Side-chain replacements in an antibody Fv against a Bacillus CDI immunity protein

A protein surface that mixes carboxylates, tyrosines and glycine-rich strands poses several chemical problems at once. A binder must compensate charged groups for the water they lose, accommodate large rings, and fit against stretches that offer little but backbone. The target here, a CDI immunity protein domain-containing protein from Bacillus, presents such a surface to an antibody Fv.

Target sequence: MIELINVNDLITPEHLPIKNLLDSSLMCNSFKWVLENVSDGNGCGLDYSGGFTFWSDLDDYDKAFYEEEFTGVEVDYRDSQVVIDYETIYKYFQIAVSNYLKTSPNEKEGVYQLLSKMKEAFGL

Starting Fv: VH: EVQLVESGAEVKKPGSSVKVSCKASGYTFTDSWIHWVRQAPGQGLEWMGGINPENGKTYYAQKFQGRVTITADESTSTAYMELSSLRSEDTAVYYCARTDLEHGLAMDVWGQGTTVTVSS VL: QSALTQPASVSGSLGQSVTISCTGTSSDSASLRTLSWYQQHPGKAPNLMIYEDKRASGVSNRFSGSKSGNTASLTISGLQAEDEADYYCSSRGPGGQIVFGGGTKLTVL

Binder residues are marked heavy or light, and numbering runs sequentially along each chain. Every structure and every verdict on binding comes from computation, with nothing measured.

1. Replacing heavy Lys57 with Thr and light Gln97 with Thr is predicted to diminish binding. Two long polar side chains, in CDR-H2 and CDR-L3, become short and branched. Neither design can be placed reliably on the target, so contacts cannot explain the difference. The start remains the running best.

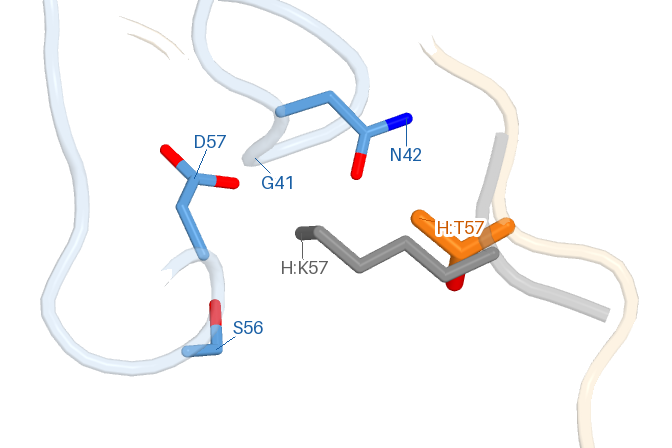
Heavy Lys57 to Thr, with the old side chain in gray, the new one in orange, and target Gly41, Asn42, Ser56 and Asp57 in blue. Each close-up shows one of several predicted models, with close polar atoms joined by dashes; the discussion ignores those that don't recur across predictions.

2. With light Leu32 to Gly and light Pro94 to Asn, computed binding goes up sharply. The Fv now adopts a defined pose, in which light Asn94 of CDR-L3 lies against target Gly50, Gly51 and Asp76 and hydrogen bonds to the aspartate. Light Gly32 of CDR-L1 makes no consistent contact, so any benefit from it is probably indirect. The two effects cannot be separated, and both replacements are carried forward.

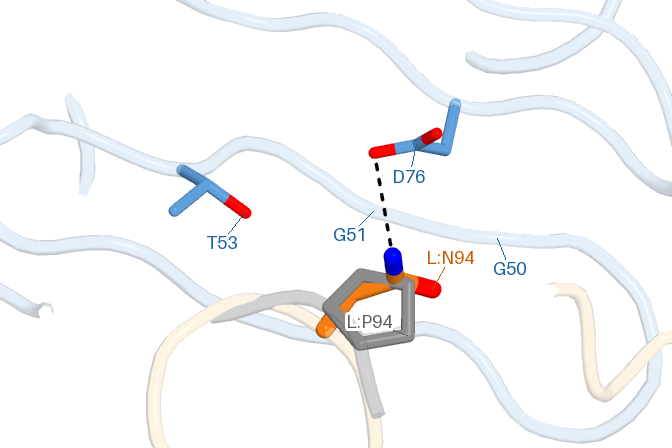
Light Pro94 to Asn beside target Gly50, Gly51, Thr53 and Asp76.

3. Heavy Tyr59 to Lys, together with heavy Leu105 to His, is predicted to boost binding. The CDR-H2 tyrosine hydrogen bonds to target Asp57, whereas the lysine forms a salt bridge with it and hydrogen bonds to target Asn42 and the Gly43 backbone. The backbone of heavy Thr58 also engages that asparagine. In CDR-H3, heavy His105 gives up the leucine's packing against target Asp59 and Tyr61, only grazing the former. The new polar network plausibly outweighs that loss, and this variant becomes the running best.

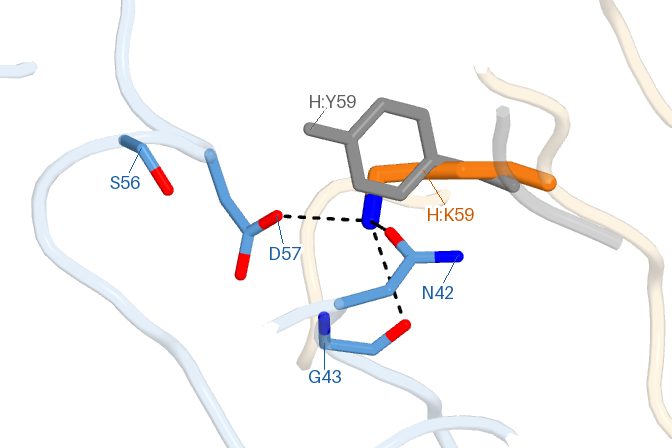
Heavy Tyr59 to Lys with target Asn42, Gly43, Ser56 and Asp57.

4. Computed binding goes down steeply with heavy His105 to Leu and light Asp28 to Asn. The leucine regains its packing against target Asp59 and Tyr61, while light residue 28 has no stable contact in either form. Heavy Thr58 and Lys59, however, lose their hydrogen bonds to the target's Asn42–Gly43 loop, which may cost more than the packing returns. Neither replacement is kept.

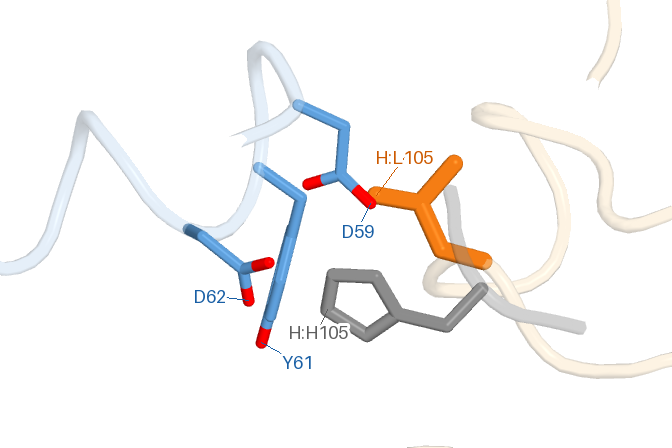
Heavy His105 to Leu near target Asp59, Tyr61 and Asp62.

5. The variant with heavy His105 to Phe and light Asn94 to Pro is predicted to diminish binding. Little changes locally: the phenylalanine only brushes target Asp59, and the proline still rests on target Gly50 and Asp76. A likelier cause is the renewed loss of the heavy Thr58 and Lys59 hydrogen bonds. The running best stands.

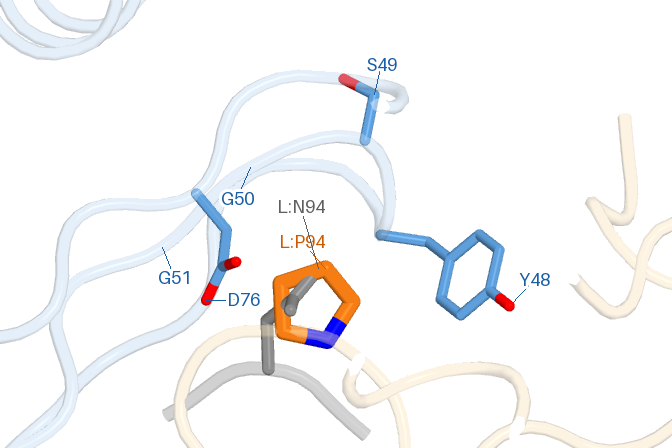
Light Asn94 to Pro with target Ser49, Gly50, Gly51 and Asp76.

6. Heavy Lys57 to His, heavy Leu101 to Pro, light Asn94 to Leu and light Gln97 to Leu together send computed binding far down. Light Leu94 and Leu97 lie against target Gly50 and Gly45, respectively, and heavy His57 hydrogen bonds to target Ser56 and the Gly41 backbone. Target Asp57, though, loses its salt bridges to both heavy Lys57 and Lys59. Leaving that carboxylate without its charged partners may explain the decline, and all four replacements are dropped.

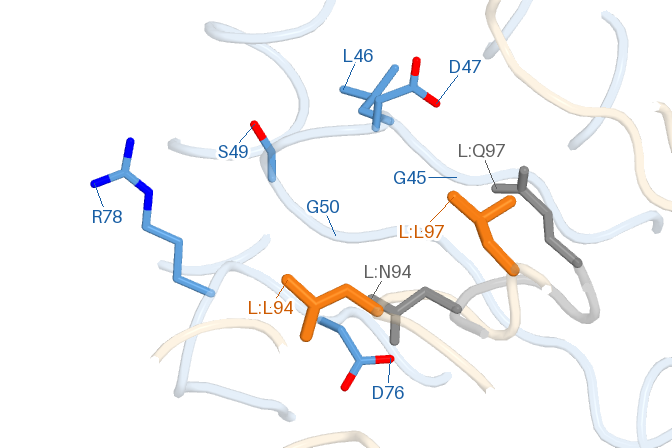
Light Asn94 to Leu and Gln97 to Leu among target Gly45, Ser49, Gly50 and Asp76.

7. Combining light Ser26 to Arg, Arg33 to Phe, Glu52 to Trp and Gly95 to Phe is predicted to diminish binding. The Fv docks differently, with light Arg26 pairing with target Asp76 and light Trp52 lying against target Tyr66 and Glu67. Light residue 95 loses its backbone hydrogen bond to target Thr53, and light residue 33 loosens its contact with target Phe65. Three new rings may be too bulky for the earlier pose, but no single one can be blamed. The running best is retained.

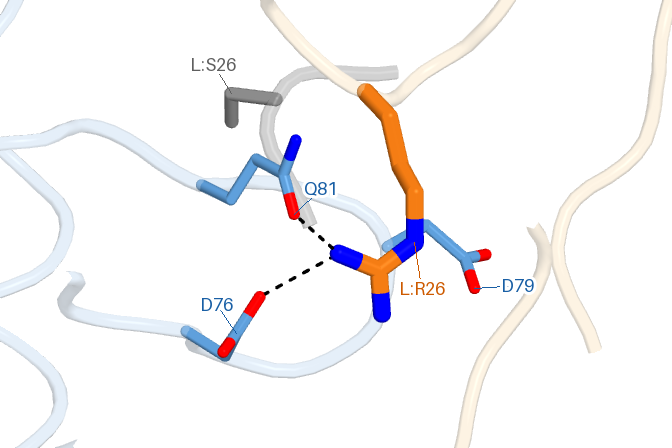
Light Ser26 to Arg near target Asp76, Asp79 and Gln81, with the old binder laid onto the new pose.

8. With heavy Leu101 to Glu, light Asp28 to Asn, light Tyr51 to Gly and light Asn94 to Pro, computed binding goes up. Light Asn28 and Gln97 now hydrogen bond to the backbone of target Tyr48, and light Ala3 packs against that residue. Light Pro94 adds contact with target Ser49, and light Arg92 reaches the target Asp57 backbone. Heavy Glu101 only skims target Tyr61, and light Gly51, in the framework, has no lasting contact. Light Asn28 and Pro94 also occur in less favorable variants (4 and 5), so their value may depend on context. All four replacements enter the running best.

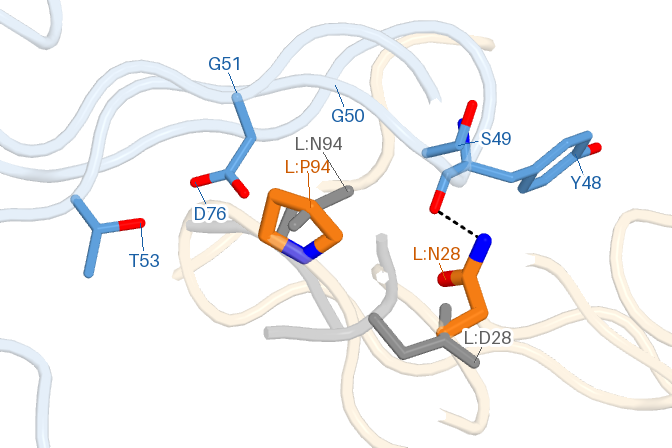
Light Asn94 to Pro and Asp28 to Asn with target Tyr48, Ser49, Gly50 and Asp76.

9. Light Ser27 to Arg and light Gly93 to Asp are together predicted to diminish binding. The arginine forms salt bridges with target Glu74 and Asp76, while the aspartate finds no regular partner. In exchange, the serine's contacts with target Ser49 and Arg78 disappear, as do those of light Ala3 and Asn28 with target Tyr48. The added ion pairs apparently fail to offset the other changes, and the variant is set aside.

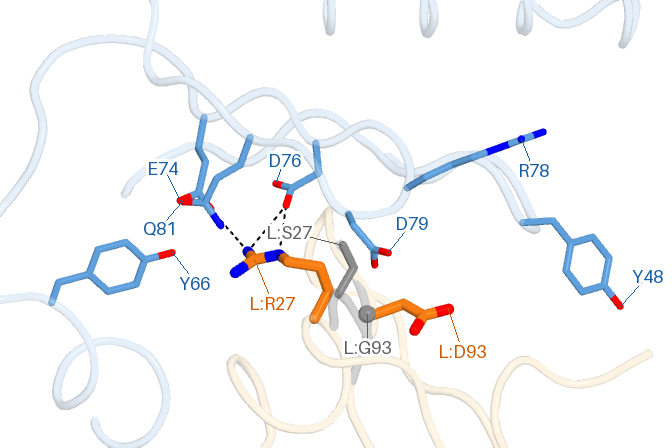
Light Ser27 to Arg and Gly93 to Asp with target Tyr48, Glu74, Asp76 and Arg78.

10. When heavy Glu102 to Leu accompanies light Arg92 to Asn, computed binding goes down. The CDR-L3 arginine bridges target Asp59 and Asp62 and hydrogen bonds to the Asp57 backbone, but the shorter, neutral asparagine manages only a hydrogen bond to Asp62. Lost charge pairing is a reasonable explanation, although heavy residue 102 also loses its backbone hydrogen bond to target Tyr61. Neither replacement is adopted.

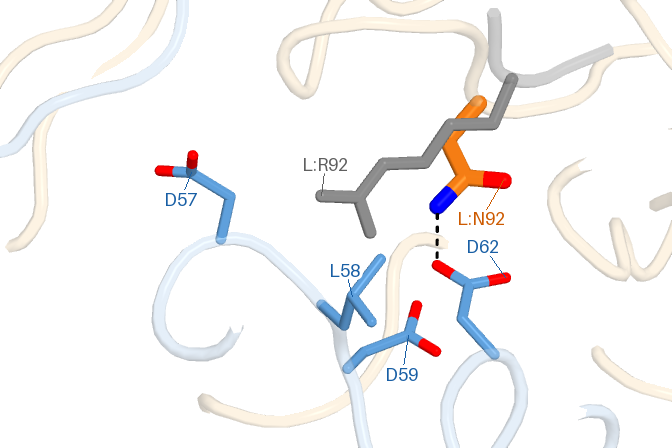
Light Arg92 to Asn beside target Asp57, Asp59 and Asp62.

11. Heavy Glu102 to Asp and heavy His103 to Leu leave computed binding essentially level. The glutamate's backbone hydrogen bond and the histidine's faint contact, both with target Tyr61, vanish, while light Ser26 and Ser27 gain hydrogen bonds to target Asp79 and Asp76, respectively. Either these CDR-H3 contacts matter little or the gains balance them. The running best does not change.

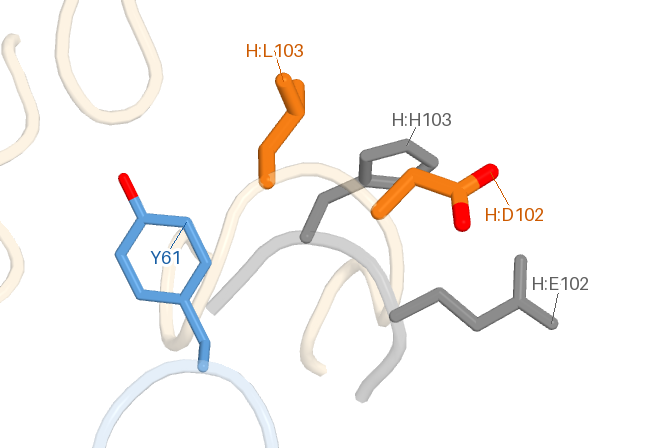
Heavy Glu102 to Asp and His103 to Leu near target Tyr61.

12. Heavy Glu102 to Pro, with light Arg92 to Lys, Pro94 to Gly and Gly95 to Thr, is predicted to diminish binding greatly. Light Lys92 pairs with target Asp59 alone, perhaps because its ammonium group cannot span as many partners as a guanidinium. Light Gly94 trades the proline's packing for a backbone hydrogen bond to target Thr53 and may loosen the loop. Heavy Pro102 loses touch with target Tyr61. New packing by light Thr95 against target Cys44, Gly45 and Gly51 does not rescue the variant, which is discarded.

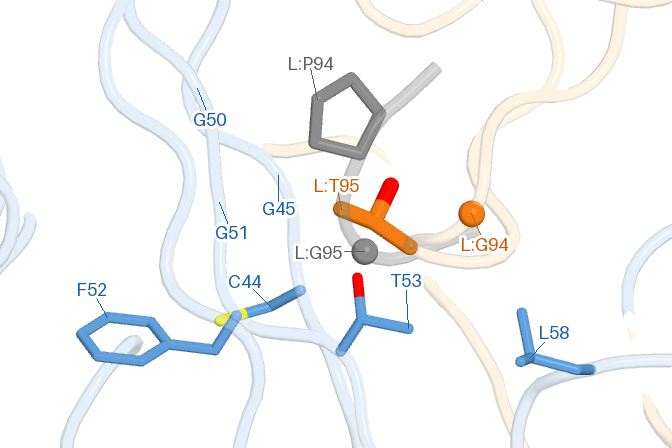
Light Gly95 to Thr and Pro94 to Gly with target Cys44, Gly45, Gly51 and Thr53.

13. For heavy His105 to Phe with light Gln97 to Phe, computed binding goes down markedly. In the running best, the histidine hydrogen bonds to target Asp59, and the glutamine to the backbone of target Tyr48 and Gly50. Phenyl rings cannot make these bonds. Instead, heavy Phe105 lies against target Asp59, Asp60 and Tyr61, light Phe97 meets target Cys44 and Gly45, and the Fv shifts. Nonpolar contact seems a poor substitute here, and neither replacement survives.

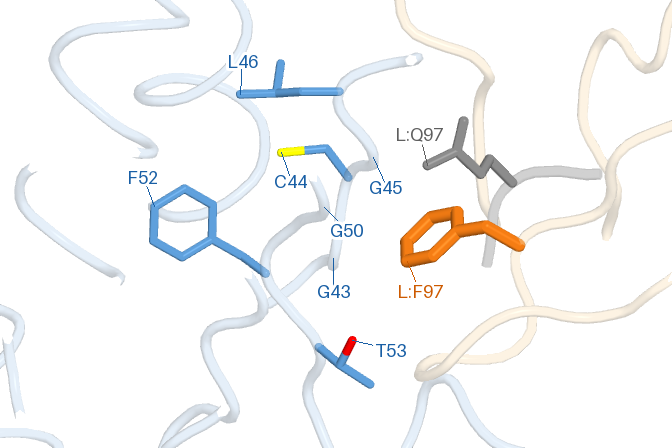
Light Gln97 to Phe among target Cys44, Gly45, Leu46 and Gly50.

14. Light Arg92 to Tyr plus light Pro94 to Thr is predicted to diminish binding severely. The tyrosine preserves the hydrogen bond to the target Asp57 backbone but forfeits both salt bridges. The threonine covers much the same patch as the proline, though light Ser27 and Asn28 lose their hydrogen bonds. The result suggests again that the acidic cluster needs a cation, and the running best holds.

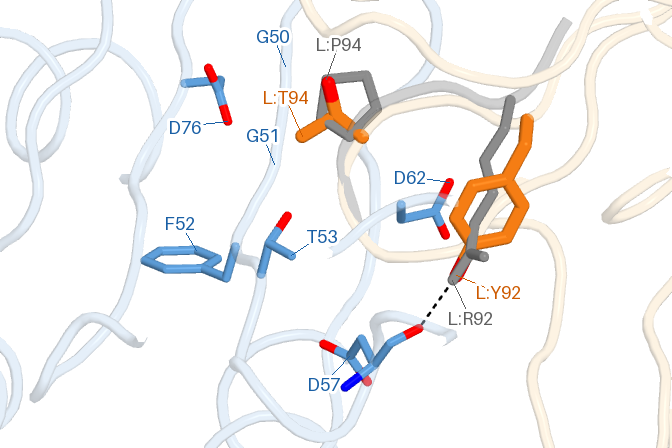
Light Pro94 to Thr and Arg92 to Tyr with target Gly50, Asp57, Asp62 and Asp76.

15. Computed binding goes down substantially with heavy His105 to Arg and light Gly95 to Asn. The arginine makes a salt bridge with target Asp59. The asparagine hydrogen bonds to the target Cys44 backbone, but the glycine's bond to target Thr53 is gone. Heavy Thr58 and Lys59 also lose their bonds to target Asn42, and light Asn28 its bond to target Tyr48. The larger side chains may gain local contacts at the expense of the wider fit, and both are rejected.

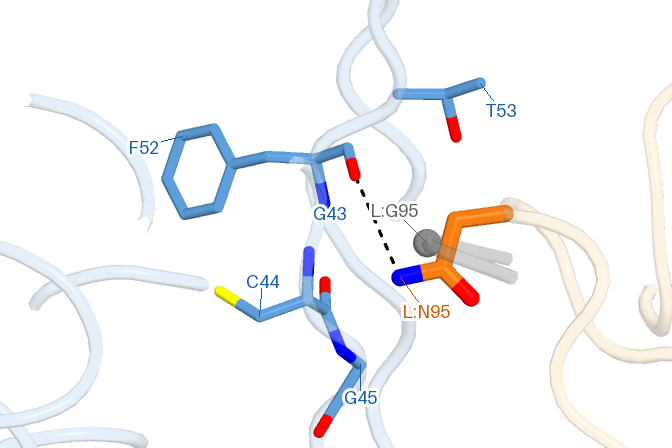
Light Gly95 to Asn beside target Gly43, Cys44, Gly45 and Thr53.

The best design overall is variant 8, whose predicted binding is far stronger than that of the start. It differs from the start in heavy Lys59, Glu101 and His105 and light Asn28, Gly32 and Gly51.

Final Fv: VH: EVQLVESGAEVKKPGSSVKVSCKASGYTFTDSWIHWVRQAPGQGLEWMGGINPENGKTKYAQKFQGRVTITADESTSTAYMELSSLRSEDTAVYYCARTDEEHGHAMDVWGQGTTVTVSS VL: QSALTQPASVSGSLGQSVTISCTGTSSNSASGRTLSWYQQHPGKAPNLMIGEDKRASGVSNRFSGSKSGNTASLTISGLQAEDEADYYCSSRGPGGQIVFGGGTKLTVL

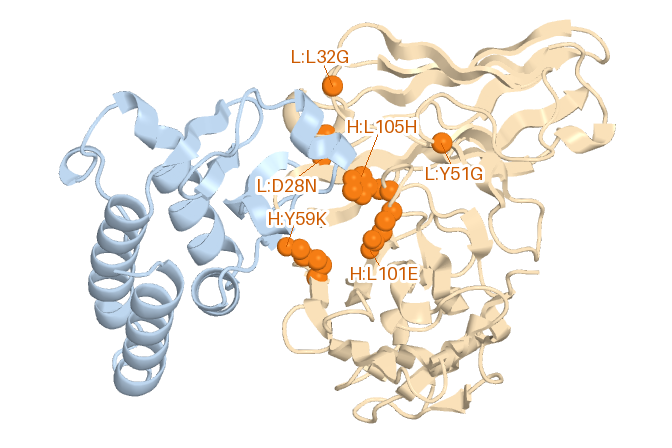
The whole final complex, with the target in pale blue, the binder in pale orange, and side chains that differ from the start as orange spheres.

The predictions favor well-placed cations against the target's aspartates: heavy Lys57 and Lys59 at target Asp57, and light Arg92 across target Asp59 and Asp62. They also favor hydrogen bonds from heavy Thr58 and Lys59 to the target's Asn42–Gly43 loop, and a modest polar side chain, histidine, at heavy 105. Along the target's glycine-rich strands, the preferred arrangement is a compact light Pro94 and Gly95, with the amides of light Asn28 and Gln97 bonding to target backbone. Light Ala3 and Val99 pack against target Tyr48, and the heavy framework residues Gln62 and Gln65 extend the interface to target Ser30 and Trp33.

Because every variant combines replacements, these preferences are inferences. Computed binding goes down in each variant that removes light Arg92, light Gln97 or heavy His105, or that enlarges light Gly95. The predictions thus argue against adding bulk, or even a new salt bridge, where it costs the existing polar network.